A glutamate on a helix, with an arginine as its next neighbour, lies at the centre of this site on an archaeal DNA-binding protein. The binder is an antibody Fv. All structures and outcomes here are computed, and none has been checked by experiment.

Target: MLMRQILIPEARQRIENIRMVKPDFAERVEITLIQMFQSGQLKGATPLTDEQLKQILQRMQGKKPDFRIRRAGFDE

Starting design: VH: QVQLQESGPGLVKPSETLSLTCTVSGGSIDNGLYSWGWIRQPPGKGLEWIGSIRVGVITYYNPSLKSRVTISVDTSKNQFSLKMNSMTAADTAVYYCARVNLSVDLSGGFQYLMNFDYWGQGTLVTVSS VL: QSALTQPPSVSGAPGQRVAISCTGSSANIGGDSAVHWYQQLPRTAPKLLIYGNNKRPSGVPDRFSGSQSGTSASLVITGLQPEDEADYFCQSRDSIYSADVFGTGTKVTVL

Co-folded model of the target and the binder:
């Protein structure tokens, strides 16, 4: 499964916890991660840690965290 | 190219259950980048979303219809289906199946771009005694 | 269920510009989900015309454009052609109910 390549187990569980209360947001997060992975934006960083996932979640919610993911283009 | 084809009865009696099947060709319904939806259109009227399924993940339903609608899948046949109980004359409509392209705007604030990019031709279902 | 509000009809002569509004609420326009537009020619299924507020799928002429501001969206057709005579629907997602919502529909007439 593609998500196992992108996220460590703790981070995958965070997504499932979000899905229980905000299913549209959880789906948007998953699709964002898949698109970043397929475009090479996560190269060298996968599988992402829970802390790295939290930074992406903060950016998606309108907070602009300082992402430290090398080669990731979403900070541009 | 993905194609969708609706099948099922064109006539349903009041109070009975509608059963429709959408056969998908040219792509797997089990692809996690897509969901599969049902939309209906009463003659001369607008479009109403019924529900959508992301296989193995979640099913969403129109809240006004949820009590009488079930969407299901048969991955071995690459099909998804609609059951709608307690049909009335108000349910007379063209029923469409459609693919939902699940995408996000990576450059513009991660806005959800979920859209219906491929549609079946539609099938008219008439509810008549 | 609430629908997005569109004018019932608009018209224009060939070559002219028409605009179709789509009005919703903060729950469904201007938030987490973009607005999409569909063209429905007579007796046919809808076809995706604009997605992501302003993006055109391959094969859609550039005379079709979309925009979104506040709780409203707009579809603009420039250089109106006879074949543009159709029904047009906007669509978004209501993030509170996790539900797709279509607009009421607009008939475009080419004079």
């Amino acid at each position: 499964m593609l998500m196992r390549q992108i996220l460590i187990p703790e981070a995958r569980q965070r997504i499932e916890n979000i899905r229980m209360v905000k299913p549209d947001f959880a789906e948007r997060v998953e699709i964002t991660l898949i698109q970043m992975f397929q475009s090479g934006q996560l190269k060298g960083a996968t599988p992402l840690t829970d802390e790295q996932l939290k930074q992406i979640l903060q950016r998606m919610q309108g907070k602009k965290p300082d992402f430290r993911i090398r080669r990731a283009g979403f900070d541009e | 190219q993905v194609q969708l084809q609706e099948s099922g009865p064109g006539l349903v009696k009041p109070s009975e259950t509608l059963s429709l099947t959408c056969t998908v060709s040219g792509g797997s319904i089990d692809n996690g980048l897509y969901s599969w939806g049902w939309i209906r259109q009463p003659p001369g009227k607008g479009l109403e979303w019924i529900g959508s399924i992301r296989v193995g993940v979640i099913t969403y339903y129109n809240p006004s219809l949820k009590s009488r609608v079930t969407i299901s899948v048969d991955t071995s046949k690459n099909q998804f289906s609609l059951k709608m109980n307690s049909m009335t004359a108000a349910d007379t409509a063209v029923y469409y199946c459609a693919r939902v392209n699940l995408s996000v705007d990576l450059s513009g604030g991660f806005q959800y771009l979920m859209n219906f990019d491929y549609w079946g031709q539609g099938t008219l279902v008439t509810v008549s005694s | 269920q609430s629908a997005l509000t569109q004018p019932p009809s608009v018209s224009g002569a060939p070559g002219q510009r028409v605009a179709i509004s789509c009005t919703g609420s903060s729950a469904n326009i201007g938030g987490d989900s973009a607005v999409h537009w569909y063209q429905q020619l007579p007796r046919t299924a809808p076809k995706l015309l604009i997605y992501g507020n302003n993006k055109r799928p391959s094969g859609v002429p550039d005379r079709f454009s979309g925009s979104q501001s506040g709780t409203s969206a707009s579809l603009v057709i420039t250089g109106l052609q006879p074949e543009d005579e159709a029904d047009y629907f906007c669509q978004s997602r209501d993030s509170i109910y996790s539900a797709d919502v279509f607009g009421t529909g607009t008939k475009v007439t080419v004079l």

Binder residues carry H: or L: for the heavy or light chain, numbered sequentially along each; target residues have no prefix. Initially, the central Glu27 pairs with H:Arg54 and hydrogen-bonds to H:Tyr112, while Arg28 pairs with L:Asp32 and Asp24 with L:Arg93. CDR-H3 lays nonpolar side chains across Ile31, Thr32 and Met36. Each mutant is compared with its parent, the best design so far.

Grafting H:Tyr60Trp and H:Leu106Trp onto the starting design greatly loosens its predicted grip. The CDR-H2 tyrosine hydrogen-bonds to the backbone of Pro23, and the CDR-H3 leucine rests against Thr32, Gln35 and Met36. The larger rings may not fit, but the mutant cannot be placed reliably, and neither change can be blamed alone.

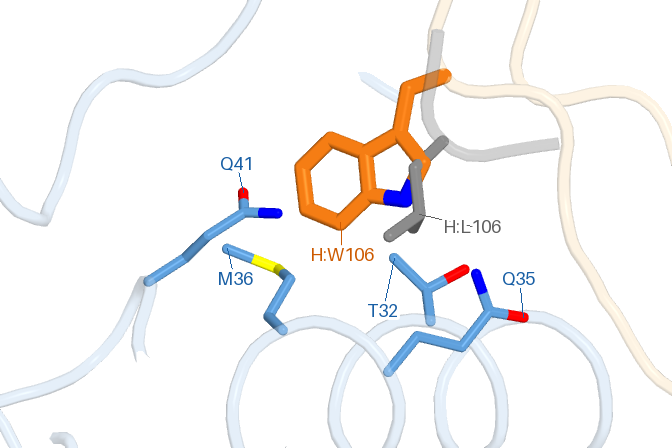
H:Leu106Trp is shown with the old side chain gray, the new one orange, and target residues Thr32, Gln35, Met36 and Gln41 blue. Throughout, dashed lines are the polar contacts of just the one model drawn; some don't hold up in repeat predictions, and the text doesn't count them.

With H:Gly109Glu, computed binding comes out far weaker than for the parent. This CDR-H3 glycine only grazes Arg28 and Met60. No trustworthy complex emerges, so either the added charge or the added bulk could be responsible.

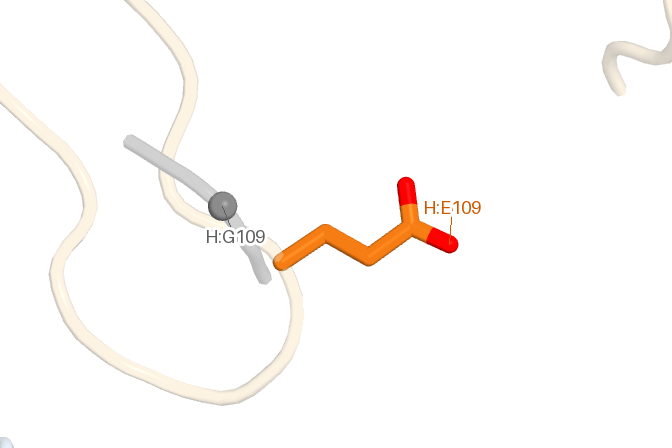
H:Gly109Glu is laid onto the parent's pose, with no target residue near enough to draw.

With H:Arg54Tyr and H:Val104Tyr, the binder is predicted to grip much worse. Tyrosine cannot reproduce the CDR-H2 arginine's salt bridges to Glu27 and Glu30, and may crowd the spot where the CDR-H3 valine meets Arg28 and Ile31. Both explanations are inferences, since the mutant's position is uncertain.

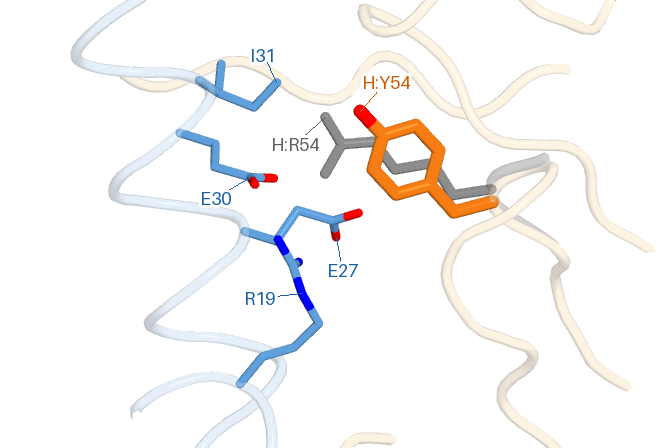
H:Arg54Tyr is overlaid on the parent's pose beside Arg19, Glu27, Glu30 and Ile31.

With H:Val104Leu, the binder is expected to bind less avidly. The valine lies against the helix while its backbone hydrogen-bonds to Gln35. Leucine's contacts are unresolved, but the result suggests a space suited to a short side chain.

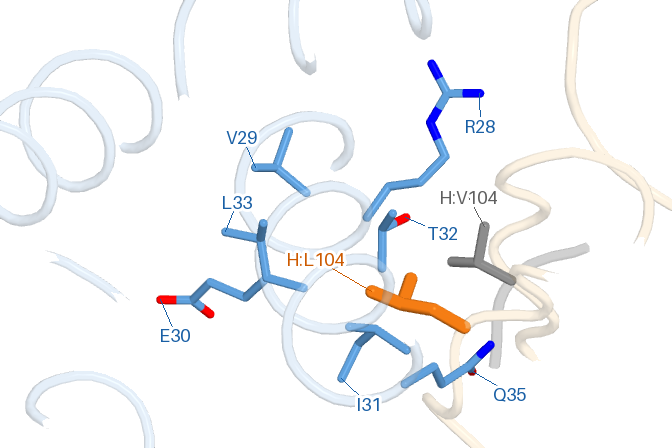
H:Val104Leu is set on the parent's pose near Arg28, Ile31, Thr32 and Gln35.

For modelled binding, H:Gly109Ala is very harmful. Even a methyl group leaves the binder without a dependable placement, so charge alone is unlikely to explain the glutamate result. Glycine's faint contacts offer no answer; the loop may need a backbone shape that other residues adopt poorly.

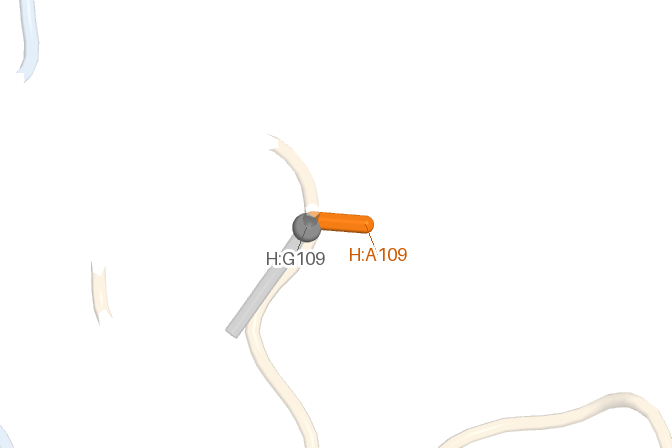
H:Gly109Ala appears on the parent's pose, with no target residue close enough to show.

In brief, the forecast for H:Ile58Met with L:Asp32Asn is much worse. The CDR-H2 isoleucine touches Pro23, and the CDR-L1 aspartate forms a salt bridge with Arg28. Neutral asparagine gives up that charge pairing, but with no settled structure, its effect cannot be separated from methionine's.

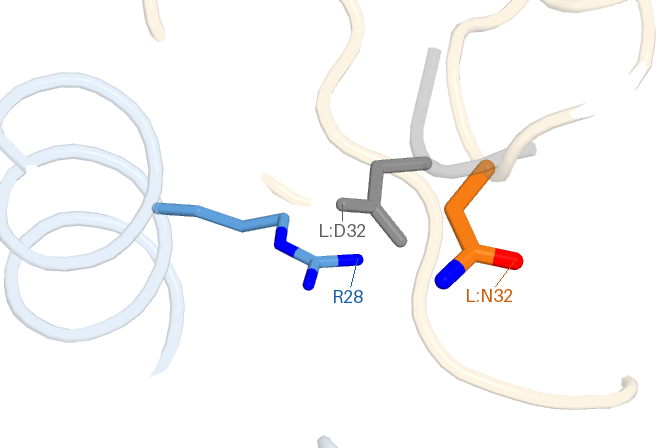
L:Asp32Asn is laid onto the parent's pose next to Arg28.

Putting H:Tyr60Lys into the parent sharply loosens its computed grip. The mutant's contacts are unknown, but a flexible, charged chain is plausibly a poor substitute for a ring lying against Pro23.

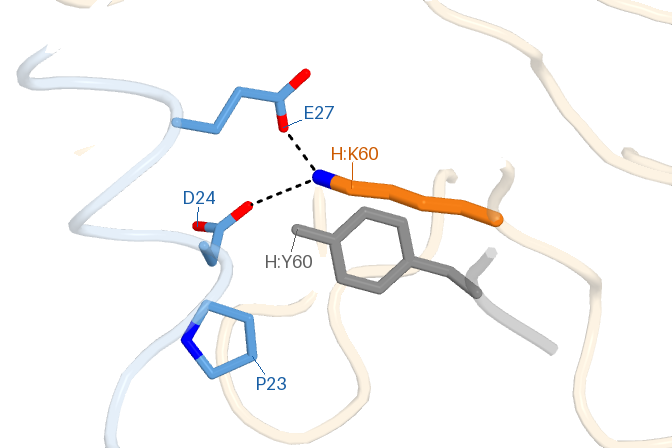
H:Tyr60Lys is shown with Pro23, Asp24 and Glu27.

With H:Leu33Phe and H:Tyr112Leu, predicted binding comes out weaker. In the parent, the CDR-H1 leucine touches Ile34, while the CDR-H3 tyrosine lies over Glu27 and Arg28 and hydrogen-bonds to the former. One position gains bulk and the other loses its ring and hydroxyl; the uncertain model does not show which matters.

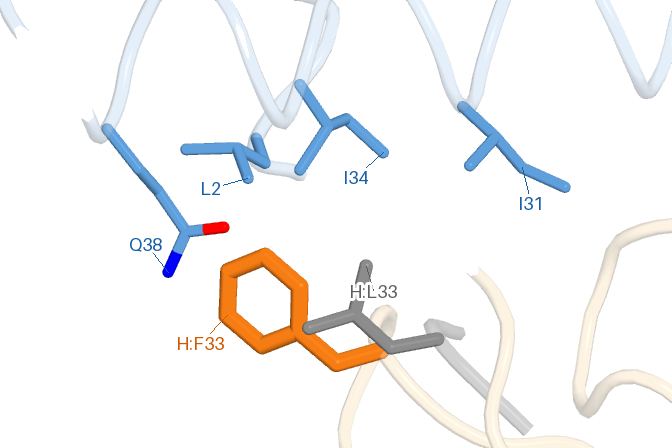
H:Leu33Phe is shown with Leu2, Ile31, Ile34 and Gln38.

With H:Leu102Met, the modelled binder grips far worse. This CDR-H3 leucine sits against Glu27 and Ile31. Methionine is also nonpolar but yields no reliable arrangement, hinting that leucine's branched shape matters.

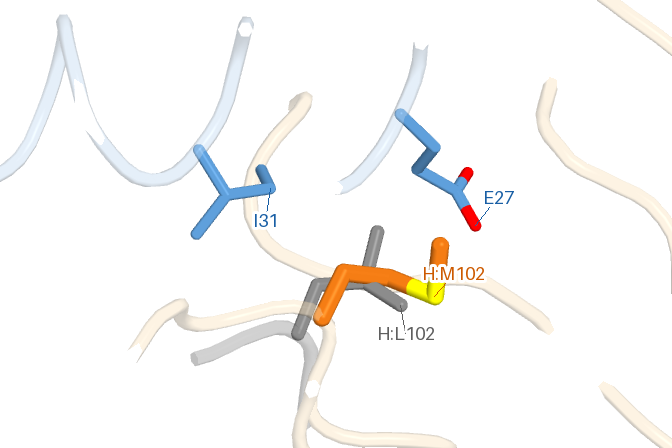
H:Leu102Met is overlaid on the parent's pose by Glu27 and Ile31.

With H:Ile58Leu, the binder is expected to bind much less avidly. Isoleucine's contact with Pro23 hardly explains so large a loss from moving a branch, and the mutant has no credible pose to inspect.

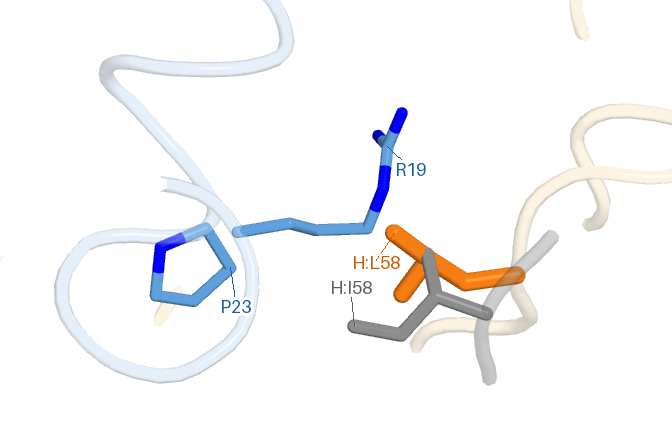
H:Ile58Leu is shown with Arg19 and Pro23.

For predicted binding, H:Leu106Arg is beneficial, and this mutant becomes the parent. Arginine keeps leucine's contacts with Thr32, Gln35 and Met36 and adds a hydrogen bond to Gln41. Its long stem and polar tip seem to suit a nonpolar patch with a polar rim. Elsewhere, H:Leu33 reaches Ile31, H:Tyr60 moves its hydrogen bond from Pro23 to Glu27, and H:Arg54 and H:Leu102 lose their packing against Glu27.

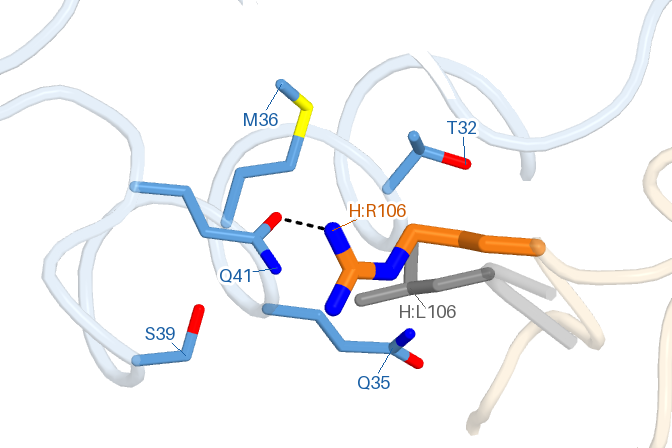
H:Leu106Arg is shown with Thr32, Gln35, Met36, Ser39 and Gln41.

The computed verdict on H:Arg54Ile is far worse. Isoleucine removes a positive charge close to Arg19, but also the salt bridges to Glu27 and Glu30. As with the earlier mutant carrying tyrosine here, no convincing complex results, suggesting that those bridges outweigh the repulsion.

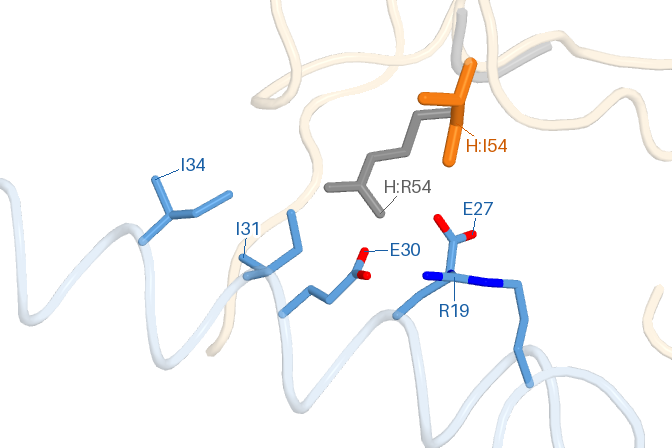
H:Arg54Ile is set on the parent's pose among Arg19, Glu27, Glu30, Ile31 and Ile34.

Grafting H:Met114Arg onto the parent greatly improves its predicted grip, and the change is kept. This CDR-H3 methionine has no consistent contact with the target, whereas arginine forms a salt bridge with Glu27, the likely source of the gain. Around that glutamate, H:Leu102 regains contact and H:Tyr112 makes a hydrogen bond, while H:Tyr60 lets go.

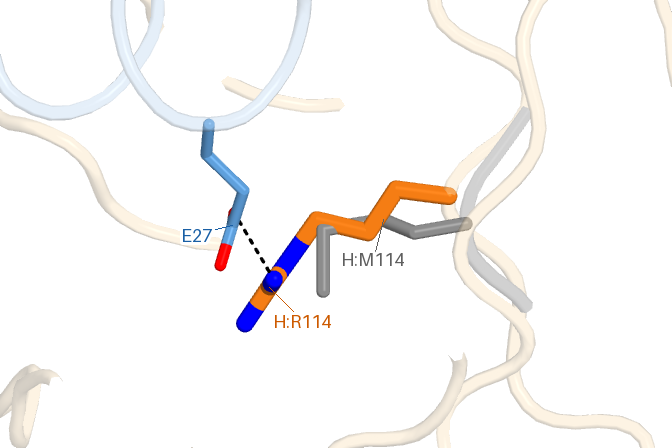
H:Met114Arg is shown with Glu27.

With H:Tyr112Leu and H:Leu113Tyr, modelled binding comes out stronger, and both changes carry forward. H:Leu112 gives up the hydrogen bond to Glu27 but still lies against Glu27 and Arg28, and now Ile31 too. H:Tyr60 bonds to Glu27 again, H:Leu102 withdraws from it, and H:Ile58 meets Arg19. Neither residue at H:113 steadily touches the target, though an effect on loop shape is possible. H:Tyr112Leu also appears in the losing pair with H:Leu33Phe, so the accompanying change or the newer parent may make the difference.

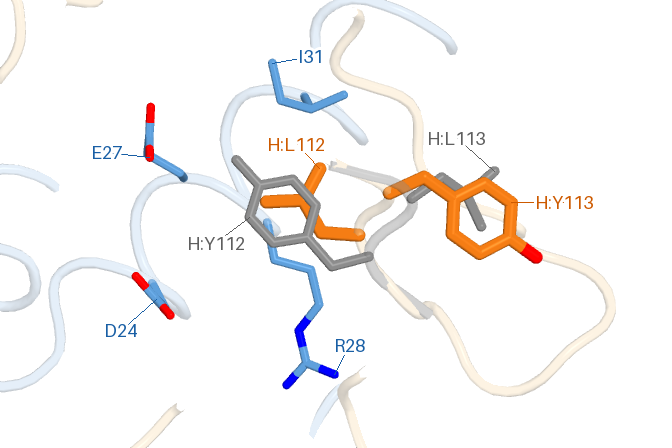
H:Tyr112Leu and H:Leu113Tyr are shown with Asp24, Glu27, Arg28 and Ile31.

With H:Tyr60Trp, the binder is predicted to grip about the same, so the parent stays. Tryptophan keeps the Pro23 contact and trades packing and a hydrogen bond at Glu27 for contact with Asp24. Either ring seems adequate here. That casts suspicion on H:Leu106Trp in the double-tryptophan mutant, although the parents differ.

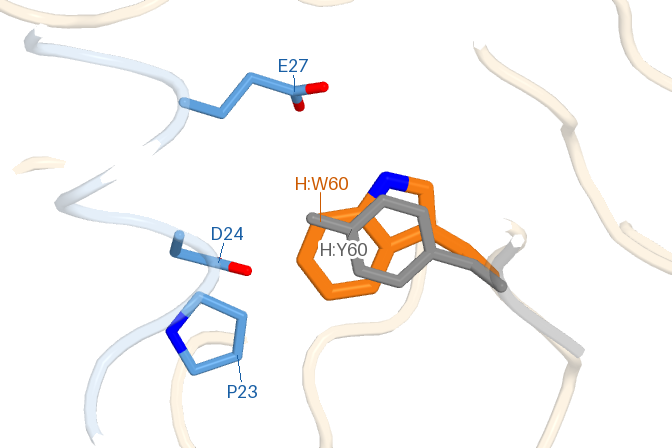
H:Tyr60Trp is shown with Pro23, Asp24 and Glu27.

The best design combines H:Leu106Arg, H:Tyr112Leu, H:Leu113Tyr and H:Met114Arg. It has a confidently modelled interface and is predicted to bind far better than the starting design.

Final design: VH: QVQLQESGPGLVKPSETLSLTCTVSGGSIDNGLYSWGWIRQPPGKGLEWIGSIRVGVITYYNPSLKSRVTISVDTSKNQFSLKMNSMTAADTAVYYCARVNLSVDRSGGFQLYRNFDYWGQGTLVTVSS VL: QSALTQPPSVSGAPGQRVAISCTGSSANIGGDSAVHWYQQLPRTAPKLLIYGNNKRPSGVPDRFSGSQSGTSASLVITGLQPEDEADYFCQSRDSIYSADVFGTGTKVTVL

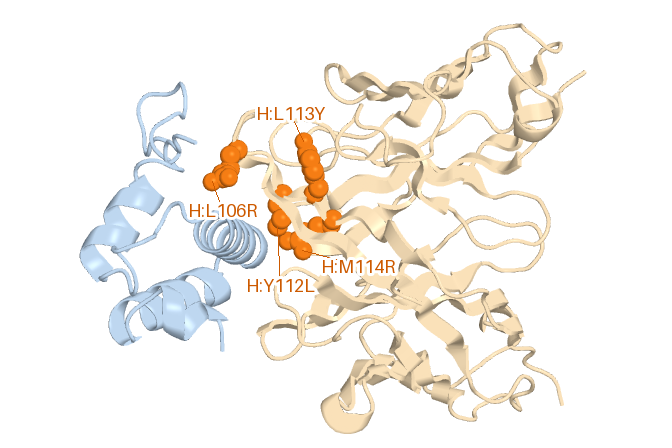
The final complex is shown with the target pale blue, the binder pale orange, and side chains that differ from the start as orange spheres.

The predictions favor positive charge facing the target's acidic residues: H:Arg54 at Glu27 and Glu30, and H:Arg114 at Glu27 and, in the final complex, Asp24. L:Arg93 and L:Ser98 also hold Asp24, while L:Asp32 and the backbone of H:Phe110 hold Arg28, though none of these is tested alone. Around Ile31, the favored design uses branched nonpolar side chains at H:33, H:102, H:104 and H:112. An aromatic ring at H:60 suits Pro23, and a long side chain with a polar tip at H:106 spans Met36 and Gln41.

The predictions argue against removing the charge of H:Arg54, giving H:Gly109 a side chain, enlarging H:Val104 or putting lysine at H:60. Even the conservative swaps tried at H:Ile58 and H:Leu102 carry large computed costs, so those positions appear to need a particular shape as well as nonpolar character.